Engineer: The target is a head-tail adaptor protein from Rickettsiales, possibly a single domain of it, and its site spans a helical stretch near the N-terminus and nearby strands and loops.

Target sequence: MIKNFSEMNQRVNLFTHDKIYDQYGGYIIDWKEYIKIWAKKELLEEDIKSKKSDIKKQALYKFTIRHVQNISLPLKLQCNLDNYFVNQIKQDKQNKKYMVLFGKLYGE

Starting 89-residue minibinder: MVKELLNKSEEEVLKLVSKSEELMKEISEVVDDDPDLVAQMDKVMDAAMLELGPGFNLQKELFKFSESVRKQFVSVVKKVAKKLKEEEQ

The two are predicted to dock like this:
């Protein structure tokens, strides 16, 4: 739970998805830079430590931000050169000016 | 009360805000509701980031920042105080 914006000490770059269609009915997802904002970053779930893999891959993080308009899932979030795949947004029940993004650390 | 900060020195504002969760809560409620104040506070946050890097806490580390950052923060706080005083009738 966040008390106020003084805890939002992470500068994040939020990207929206864009579909690029080919001539055969397929498409790929292209990420387009949308907005840079302050966020609080909290680790929710760590990776399993049983194998030789990069630490924090697939770890789940919670990012609390001020409300951002005109976005739809999925989103990409970049913070300190790490990328996070965001497929869940929730409203902060204690502060209606804030929203919560749930992001998994992007793969190897 | 944040309104009372309007007539206080920069040093007094910093001491009171750094120690009071209630003052910071009142400040944040006003700032978060006003896009212009958000933009001004974001500039303070940008400067704070440059000085201490990621992971800072603006309220608790106020005295670790340069005079420039502290002056900017107090300027925004006094705008909050002035706004609250003007809404008082």
């Amino acid at each position: 739970m966040i008390k106020n914006f003084s805890e939002m000490n992470q500068r994040v770059n939020l990207f929206t998805h864009d579909k690029i269609y080919d001539q055969y009915g397929g498409y790929i997802i292209d990420w387009k830079e949308y907005i840079k904002i302050w966020a609080k970053k909290e680790l929710l779930e760590e990776d399993i430590k049983s194998k030789k893999s990069d630490i924090k891959k697939q770890a789940l993080y919670k990012f609390t931000i001020r409300h951002v308009q005109n976005i739809s899932l999925p989103l990409k979030l970049q913070c300190n050169l790490d990328n996070y795949f965001v497929n869940q947004i929730k409203q902060d029940k204690q502060n209606k000016k804030y929203m919560v993004l749930f992001g998994k650390l992007y793969g190897e | 009360m944040v309104k009372e900060l309007l007539n206080k020195s920069e040093e007094e504002v910093l001491k009171l805000v750094s120690k009071s969760e209630e003052l910071m809560k009142e400040i944040s409620e006003v700032v978060d509701d006003d896009p212009d104040l958000v933009a001004q506070m974001d500039k303070v946050m940008d400067a704070a980031m440059l000085e201490l890097g990621p992971g800072f806490n603006l309220q608790k580390e106020l005295f670790k920042f340069s005079e420039s950052v502290r002056k900017q923060f107090v300027s925004v706080v006094k705008k909050v105080a002035k706004k609250l005083k003007e809404e008082e009738q």

How do they meet?

Analyst: Every structure and binding outcome here is computed, not measured. Binder helices 3 and 4 surround target Phe5, helix 4 also covers target Trp38, and the following loop runs past target Ser6 and Asn9.

Engineer: The first variant has alanine in place of Val31, which packs on target Phe5, and tryptophan in place of Phe56, a loop residue against target Asn9 and Trp38. What happens?

Analyst: Predicted binding is greatly reduced, and no reliable pose emerges. Alanine may leave a gap, or tryptophan may crowd its neighbours.

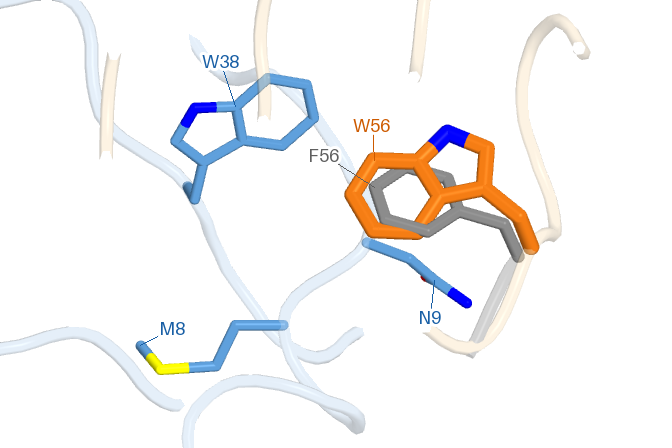
Tryptophan in place of Phe56 near target Met8, Asn9 and Trp38, with the old side chain gray, the new one orange and target residues blue. Here and below, any dashes link polar atoms that lie close in one sampled model; a bond that most other predictions lack is treated as absent in the text.

Engineer: What about glutamine in place of Glu21 and proline in place of Asp33? These helix 3 residues meet target Lys3 and Lys97 respectively, the latter through a salt bridge.

Analyst: The pair is predicted to impair binding severely, leaving the placement uncertain. Both mutations remove negative charge near lysines, and proline may distort the helix.

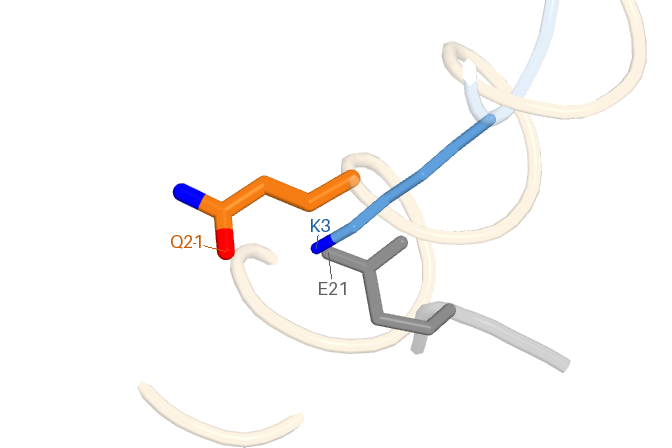
Glutamine in place of Glu21 near target Lys3, overlaid on the earlier pose.

Engineer: And asparagine in place of Phe56, with tyrosine in place of Asn57, which only grazes target Ser6 and Glu7?

Analyst: That is expected to reduce affinity sharply, with no dependable pose. Losing the ring against target Trp38 is one plausible cause. The starting design still leads.

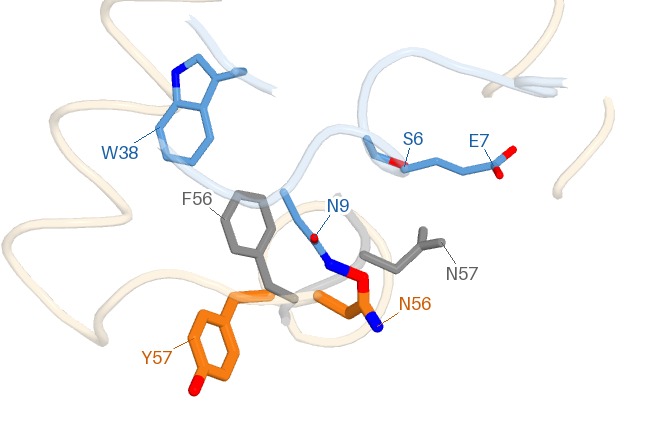
Asparagine in place of Phe56 and tyrosine in place of Asn57, with target Ser6, Glu7, Asn9 and Trp38.

Engineer: Take leucine in place of Met41, on helix 4 against target Phe5, and isoleucine in place of Leu58, which packs on target Ser6 and shares a backbone hydrogen bond with it.

Analyst: Predicted binding is improved, making this the best design so far. Leu41 stays on Phe5, and Ile58 touches both Phe5 and Ser6, without the backbone bond. Binder Ile27 joins the packing and Ser28 bonds to the Phe5 backbone, although Asp42 loses its salt bridge to target Arg66. The branched side chains may enclose Phe5 more snugly, but neither earns separate credit.

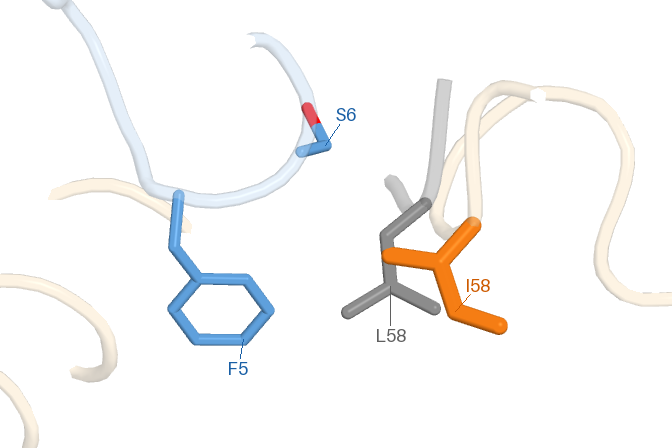
Isoleucine in place of Leu58, with target Phe5 and Ser6.

Engineer: Add serine in place of Val38, on helix 4 against target Arg66, and glutamine in place of Pro54, a loop residue skimming target Asn9, Gln10 and Asn80.

Analyst: These are expected to enhance affinity, and both carry forward into the best design so far. Ser38 hydrogen-bonds to Arg66, while Gln54 packs on target Arg11 and bonds to its backbone and to Asn80. Binder Asp42 regains its salt bridge and Asp46 bonds to target Trp38, though Asp33 loses its bridge. Polar side chains probably suit these polar surroundings.

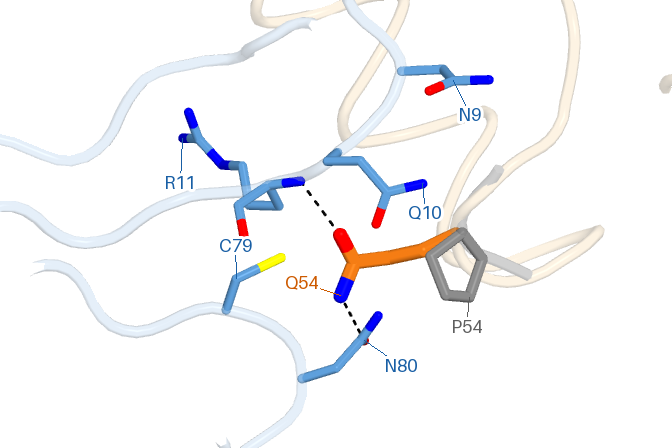
Glutamine in place of Pro54, with target Asn9, Gln10, Arg11, Cys79 and Asn80.

Engineer: Suppose we use lysine in place of Ser38, the partner of target Arg66, and leucine in place of Phe56, which rests on target Trp38.

Analyst: Predicted binding is heavily reduced, and the pose is unresolved. Lysine may repel the arginine, and leucine lacks a flat aromatic face.

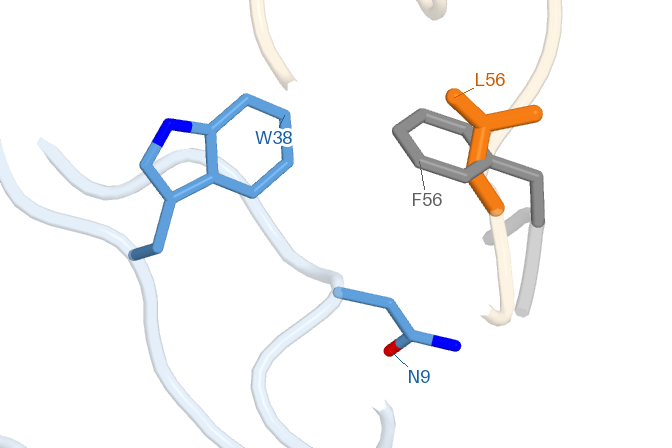
Leucine in place of Phe56 near target Asn9 and Trp38, overlaid on the earlier pose.

Engineer: How about histidine in place of Ile58, and tyrosine in place of Phe73 on helix 6? Both original residues pack on target Phe5.

Analyst: The variant is predicted to impair binding substantially. His58 leaves Phe5 for target Ser6, Asn9 and Trp38, Tyr73 hardly reaches Phe5, and binder Ser38 loses its hydrogen bond. More polar rings appear to loosen the hydrophobic enclosure.

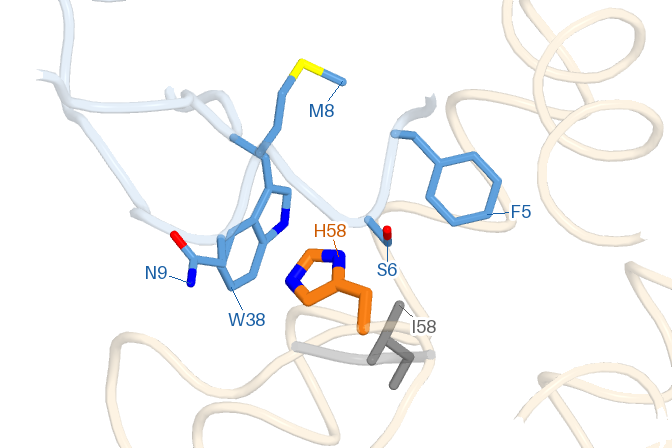
Histidine in place of Ile58, with target Phe5, Ser6, Met8, Asn9 and Trp38.

Engineer: Consider serine in place of Met24, on helix 3 against target Asn4 and Phe5, with phenylalanine in place of Ile58.

Analyst: Expect a large drop in predicted binding. Ser24 keeps both neighbours, Phe58 packs on Phe5 and bonds to target Ser6 through its backbone, and binder Val31 comes off Phe5. With other hydrogen bonds gained too, the contacts do not readily explain so large a loss.

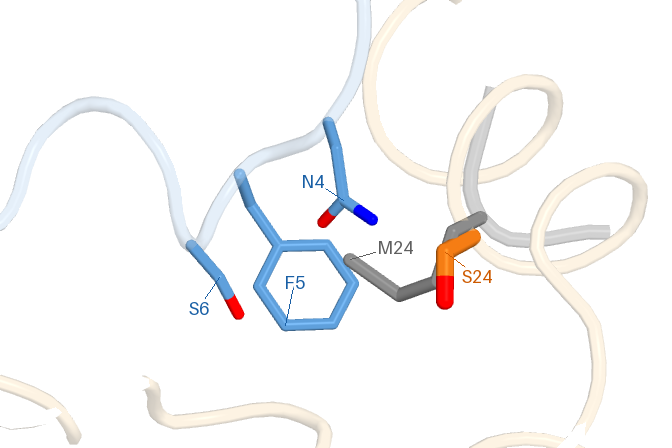
Serine in place of Met24, with target Asn4, Phe5 and Ser6.

Engineer: What of leucine in place of Ser28, which bonds to the backbone of target Phe5, and histidine in place of Phe56, beside target Trp38?

Analyst: Affinity is expected to fall steeply, and no convincing complex forms. Leucine cannot supply serine's hydroxyl and may be too bulky, while histidine may pack less well.

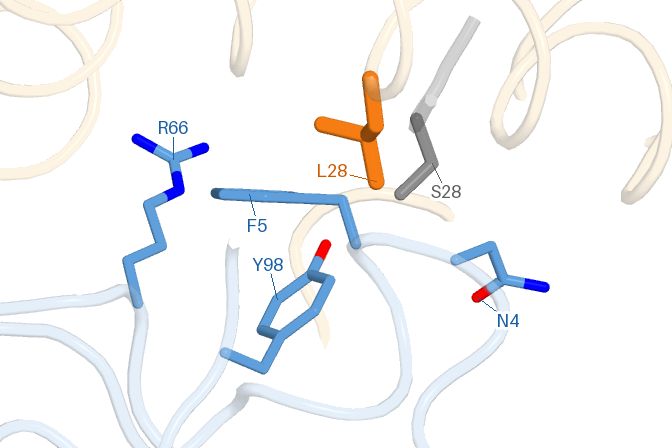
Leucine in place of Ser28, with target Asn4, Phe5, Arg66 and Tyr98.

Engineer: Now glutamate in place of Asp42, which packs on target Trp38 and pairs with Arg66, and serine in place of Gly55, whose backbone bonds to target Asn9.

Analyst: Predicted binding is much reduced, with no trustworthy pose. The charge is preserved, so glutamate's extra length or the loss of glycine's backbone freedom may be responsible.

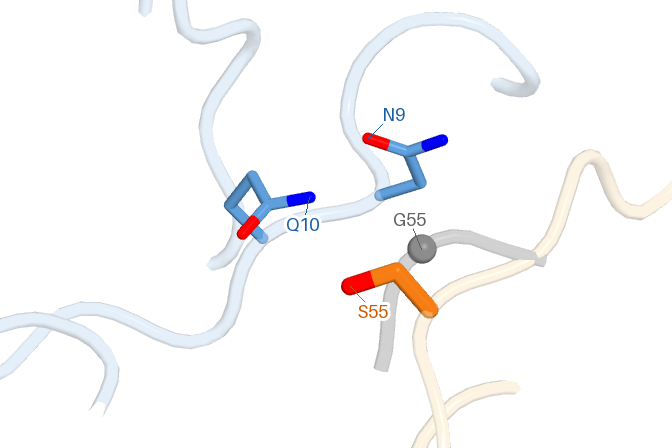
Serine in place of Gly55 near target Asn9 and Gln10, overlaid on the earlier pose.

Engineer: What if serine in place of Met24, by target Phe5, accompanies proline in place of Gln54, the link to target Arg11 and Asn80?

Analyst: Together they are predicted to impair binding greatly, and the binder finds no clear position. Restoring proline removes the hydrogen-bonding amide, and serine probably covers less of Phe5.

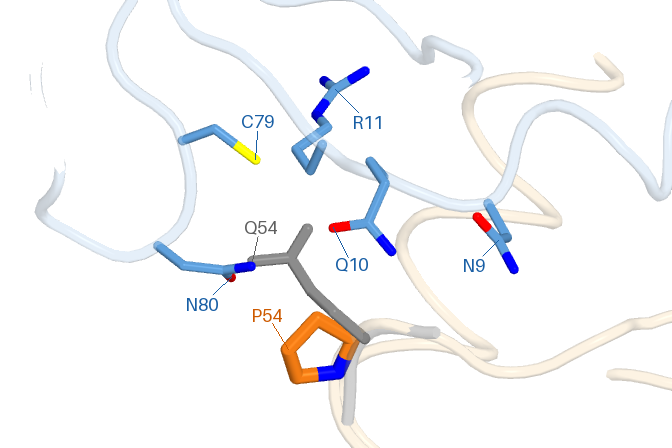
Proline in place of Gln54, with target Asn9, Gln10, Arg11, Cys79 and Asn80.

Engineer: Try asparagine in place of Gln54, with glutamate in place of Gln59, a loop residue that brushes target Asn4 and Ser6.

Analyst: Predicted binding is reduced. Yet Asn54 keeps the bonds to target Arg11 and Asn80 and adds Gln10, while Glu59 bonds to Asn4 and Ser6. The contacts leave this loss unexplained.

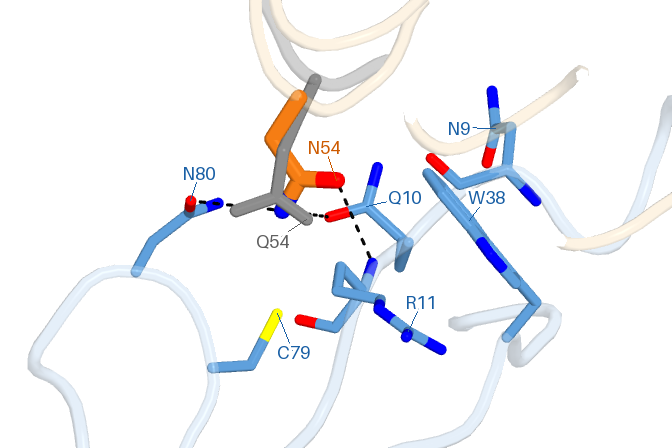
Asparagine in place of Gln54, with target Asn9, Gln10, Arg11, Trp38, Cys79 and Asn80.

Engineer: And lysine in place of Ser38, facing target Arg66, with alanine in place of Asn57, which scarcely meets target Ser6?

Analyst: This is expected to reduce affinity markedly, with the pose left in doubt. Both variants carrying Lys38 behave this way, which fits charge repulsion, though neither isolates it.

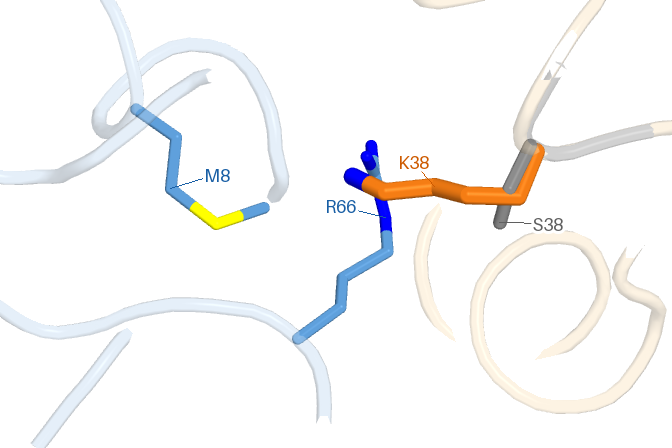
Lysine in place of Ser38 near target Met8 and Arg66, overlaid on the earlier pose.

Engineer: Next is asparagine in place of Glu21, now just grazing target Asn4, and phenylalanine in place of Met49, on helix 4 against target Arg11 and Trp38.

Analyst: Predicted binding is strongly reduced. Asn21 has no lasting contact, Phe49 keeps Trp38 but loses Arg11, and binder Ser38 drops its hydrogen bond. Flexible methionine may span those neighbours better than a rigid ring.

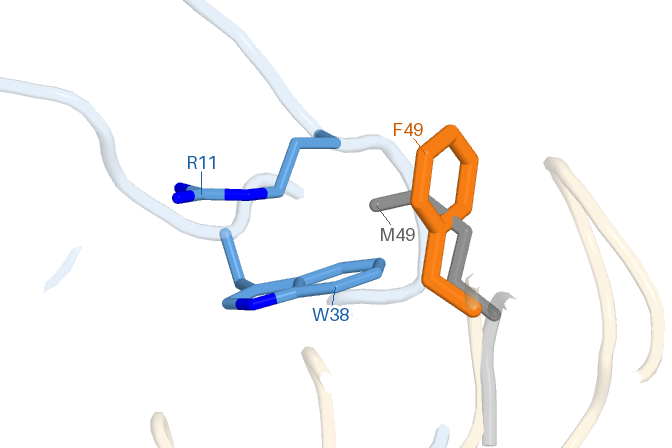
Phenylalanine in place of Met49, with target Arg11 and Trp38.

Engineer: How does glutamine in place of Met45, on helix 4 against target Trp38, fare with isoleucine in place of Gln54, bonded to target Arg11 and Asn80?

Analyst: The combination is predicted to impair binding badly. Gln45 stays on Trp38 and bonds to the backbone of target Met8, but Ile54 makes only glancing contacts, and binder Met49 leaves Arg11. Losing the polar anchor at position 54 likely contributes.

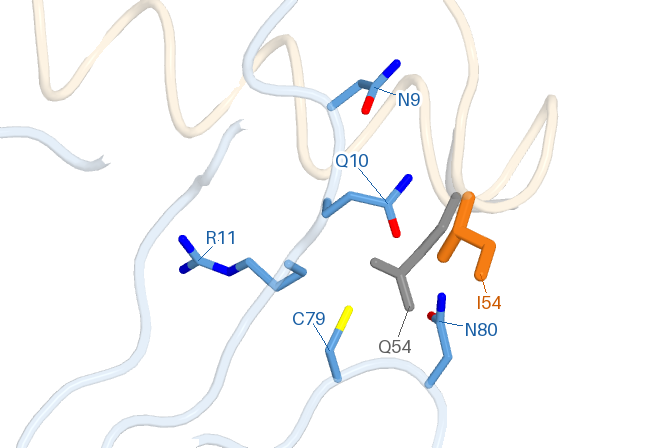
Isoleucine in place of Gln54, with target Asn9, Gln10, Arg11, Cys79 and Asn80.

Engineer: Pair phenylalanine in place of Met49, over target Arg11 and Trp38, with valine in place of Gly55, beside target Asn9.

Analyst: Expected affinity is far lower, and no credible pose remains. The other Phe49 variant keeps a pose, so valine may be disrupting the loop's close approach to Asn9.

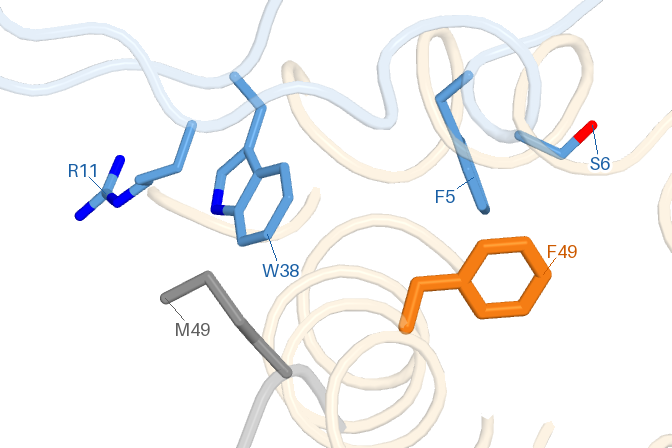
Phenylalanine in place of Met49 near target Phe5, Ser6, Arg11 and Trp38, overlaid on the earlier pose.

Engineer: What about arginine in place of Asp46, the helix 4 partner of target Arg11 and Trp38, with threonine in place of Phe56, also against Trp38?

Analyst: Predicted binding is sharply reduced. Arg46 packs on Trp38 but puts positive charge beside Arg11, and Thr56 merely brushes target Asn9. Binder Ile27 and Val31 also leave target Phe5. New salt bridges elsewhere apparently cannot offset the repulsion and lost packing.

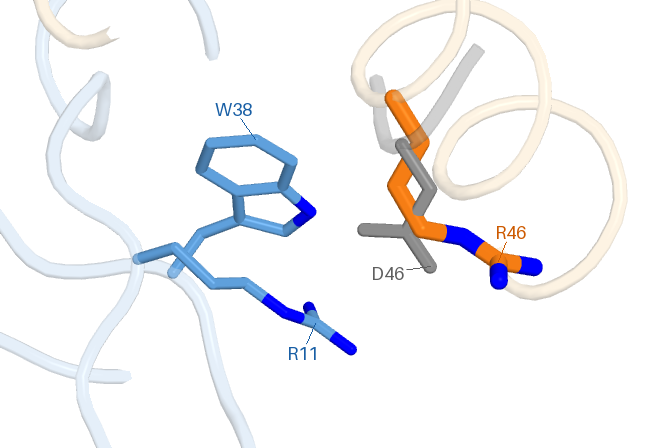
Arginine in place of Asp46, with target Arg11 and Trp38.

Engineer: Which design comes out best overall?

Analyst: The one with serine in place of Val38, leucine in place of Met41, glutamine in place of Pro54 and isoleucine in place of Leu58. Its predicted binding is greatly improved over the start, and its interface is confidently modelled.

Final sequence: MVKELLNKSEEEVLKLVSKSEELMKEISEVVDDDPDLSAQLDKVMDAAMLELGQGFNIQKELFKFSESVRKQFVSVVKKVAKKLKEEEQ

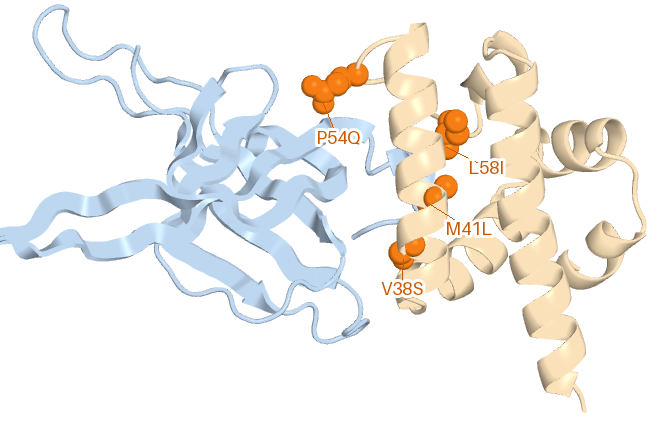
The final complex, with the target pale blue, the binder pale orange and side chains that differ from the start as orange spheres.

Engineer: So what does this target want from a binder?

Analyst: The predictions favor a hydrophobic enclosure for target Phe5, built from binder Met24, Ile27, Val31, Leu41, Ile58 and Phe73, with small Ser28 bonding to its backbone. Target Trp38 suits cover from binder Met45, Met49 and Phe56. The target's arginines suit acidic or small polar partners: Asp32, Ser38 and Asp42 for Arg66, and Asp46 for Arg11. In the binder loop, the preference is for glycine at 55, against target Asn9, and glutamine at 54, reaching target Arg11 and Asn80.

Because mutations come in pairs, individual effects remain inferences. Still, the predictions argue against positive charge facing those arginines, replacing Gly55 or Phe56, putting rings at binder positions 49 or 58, and trading hydrophobic packing for extra hydrogen bonds.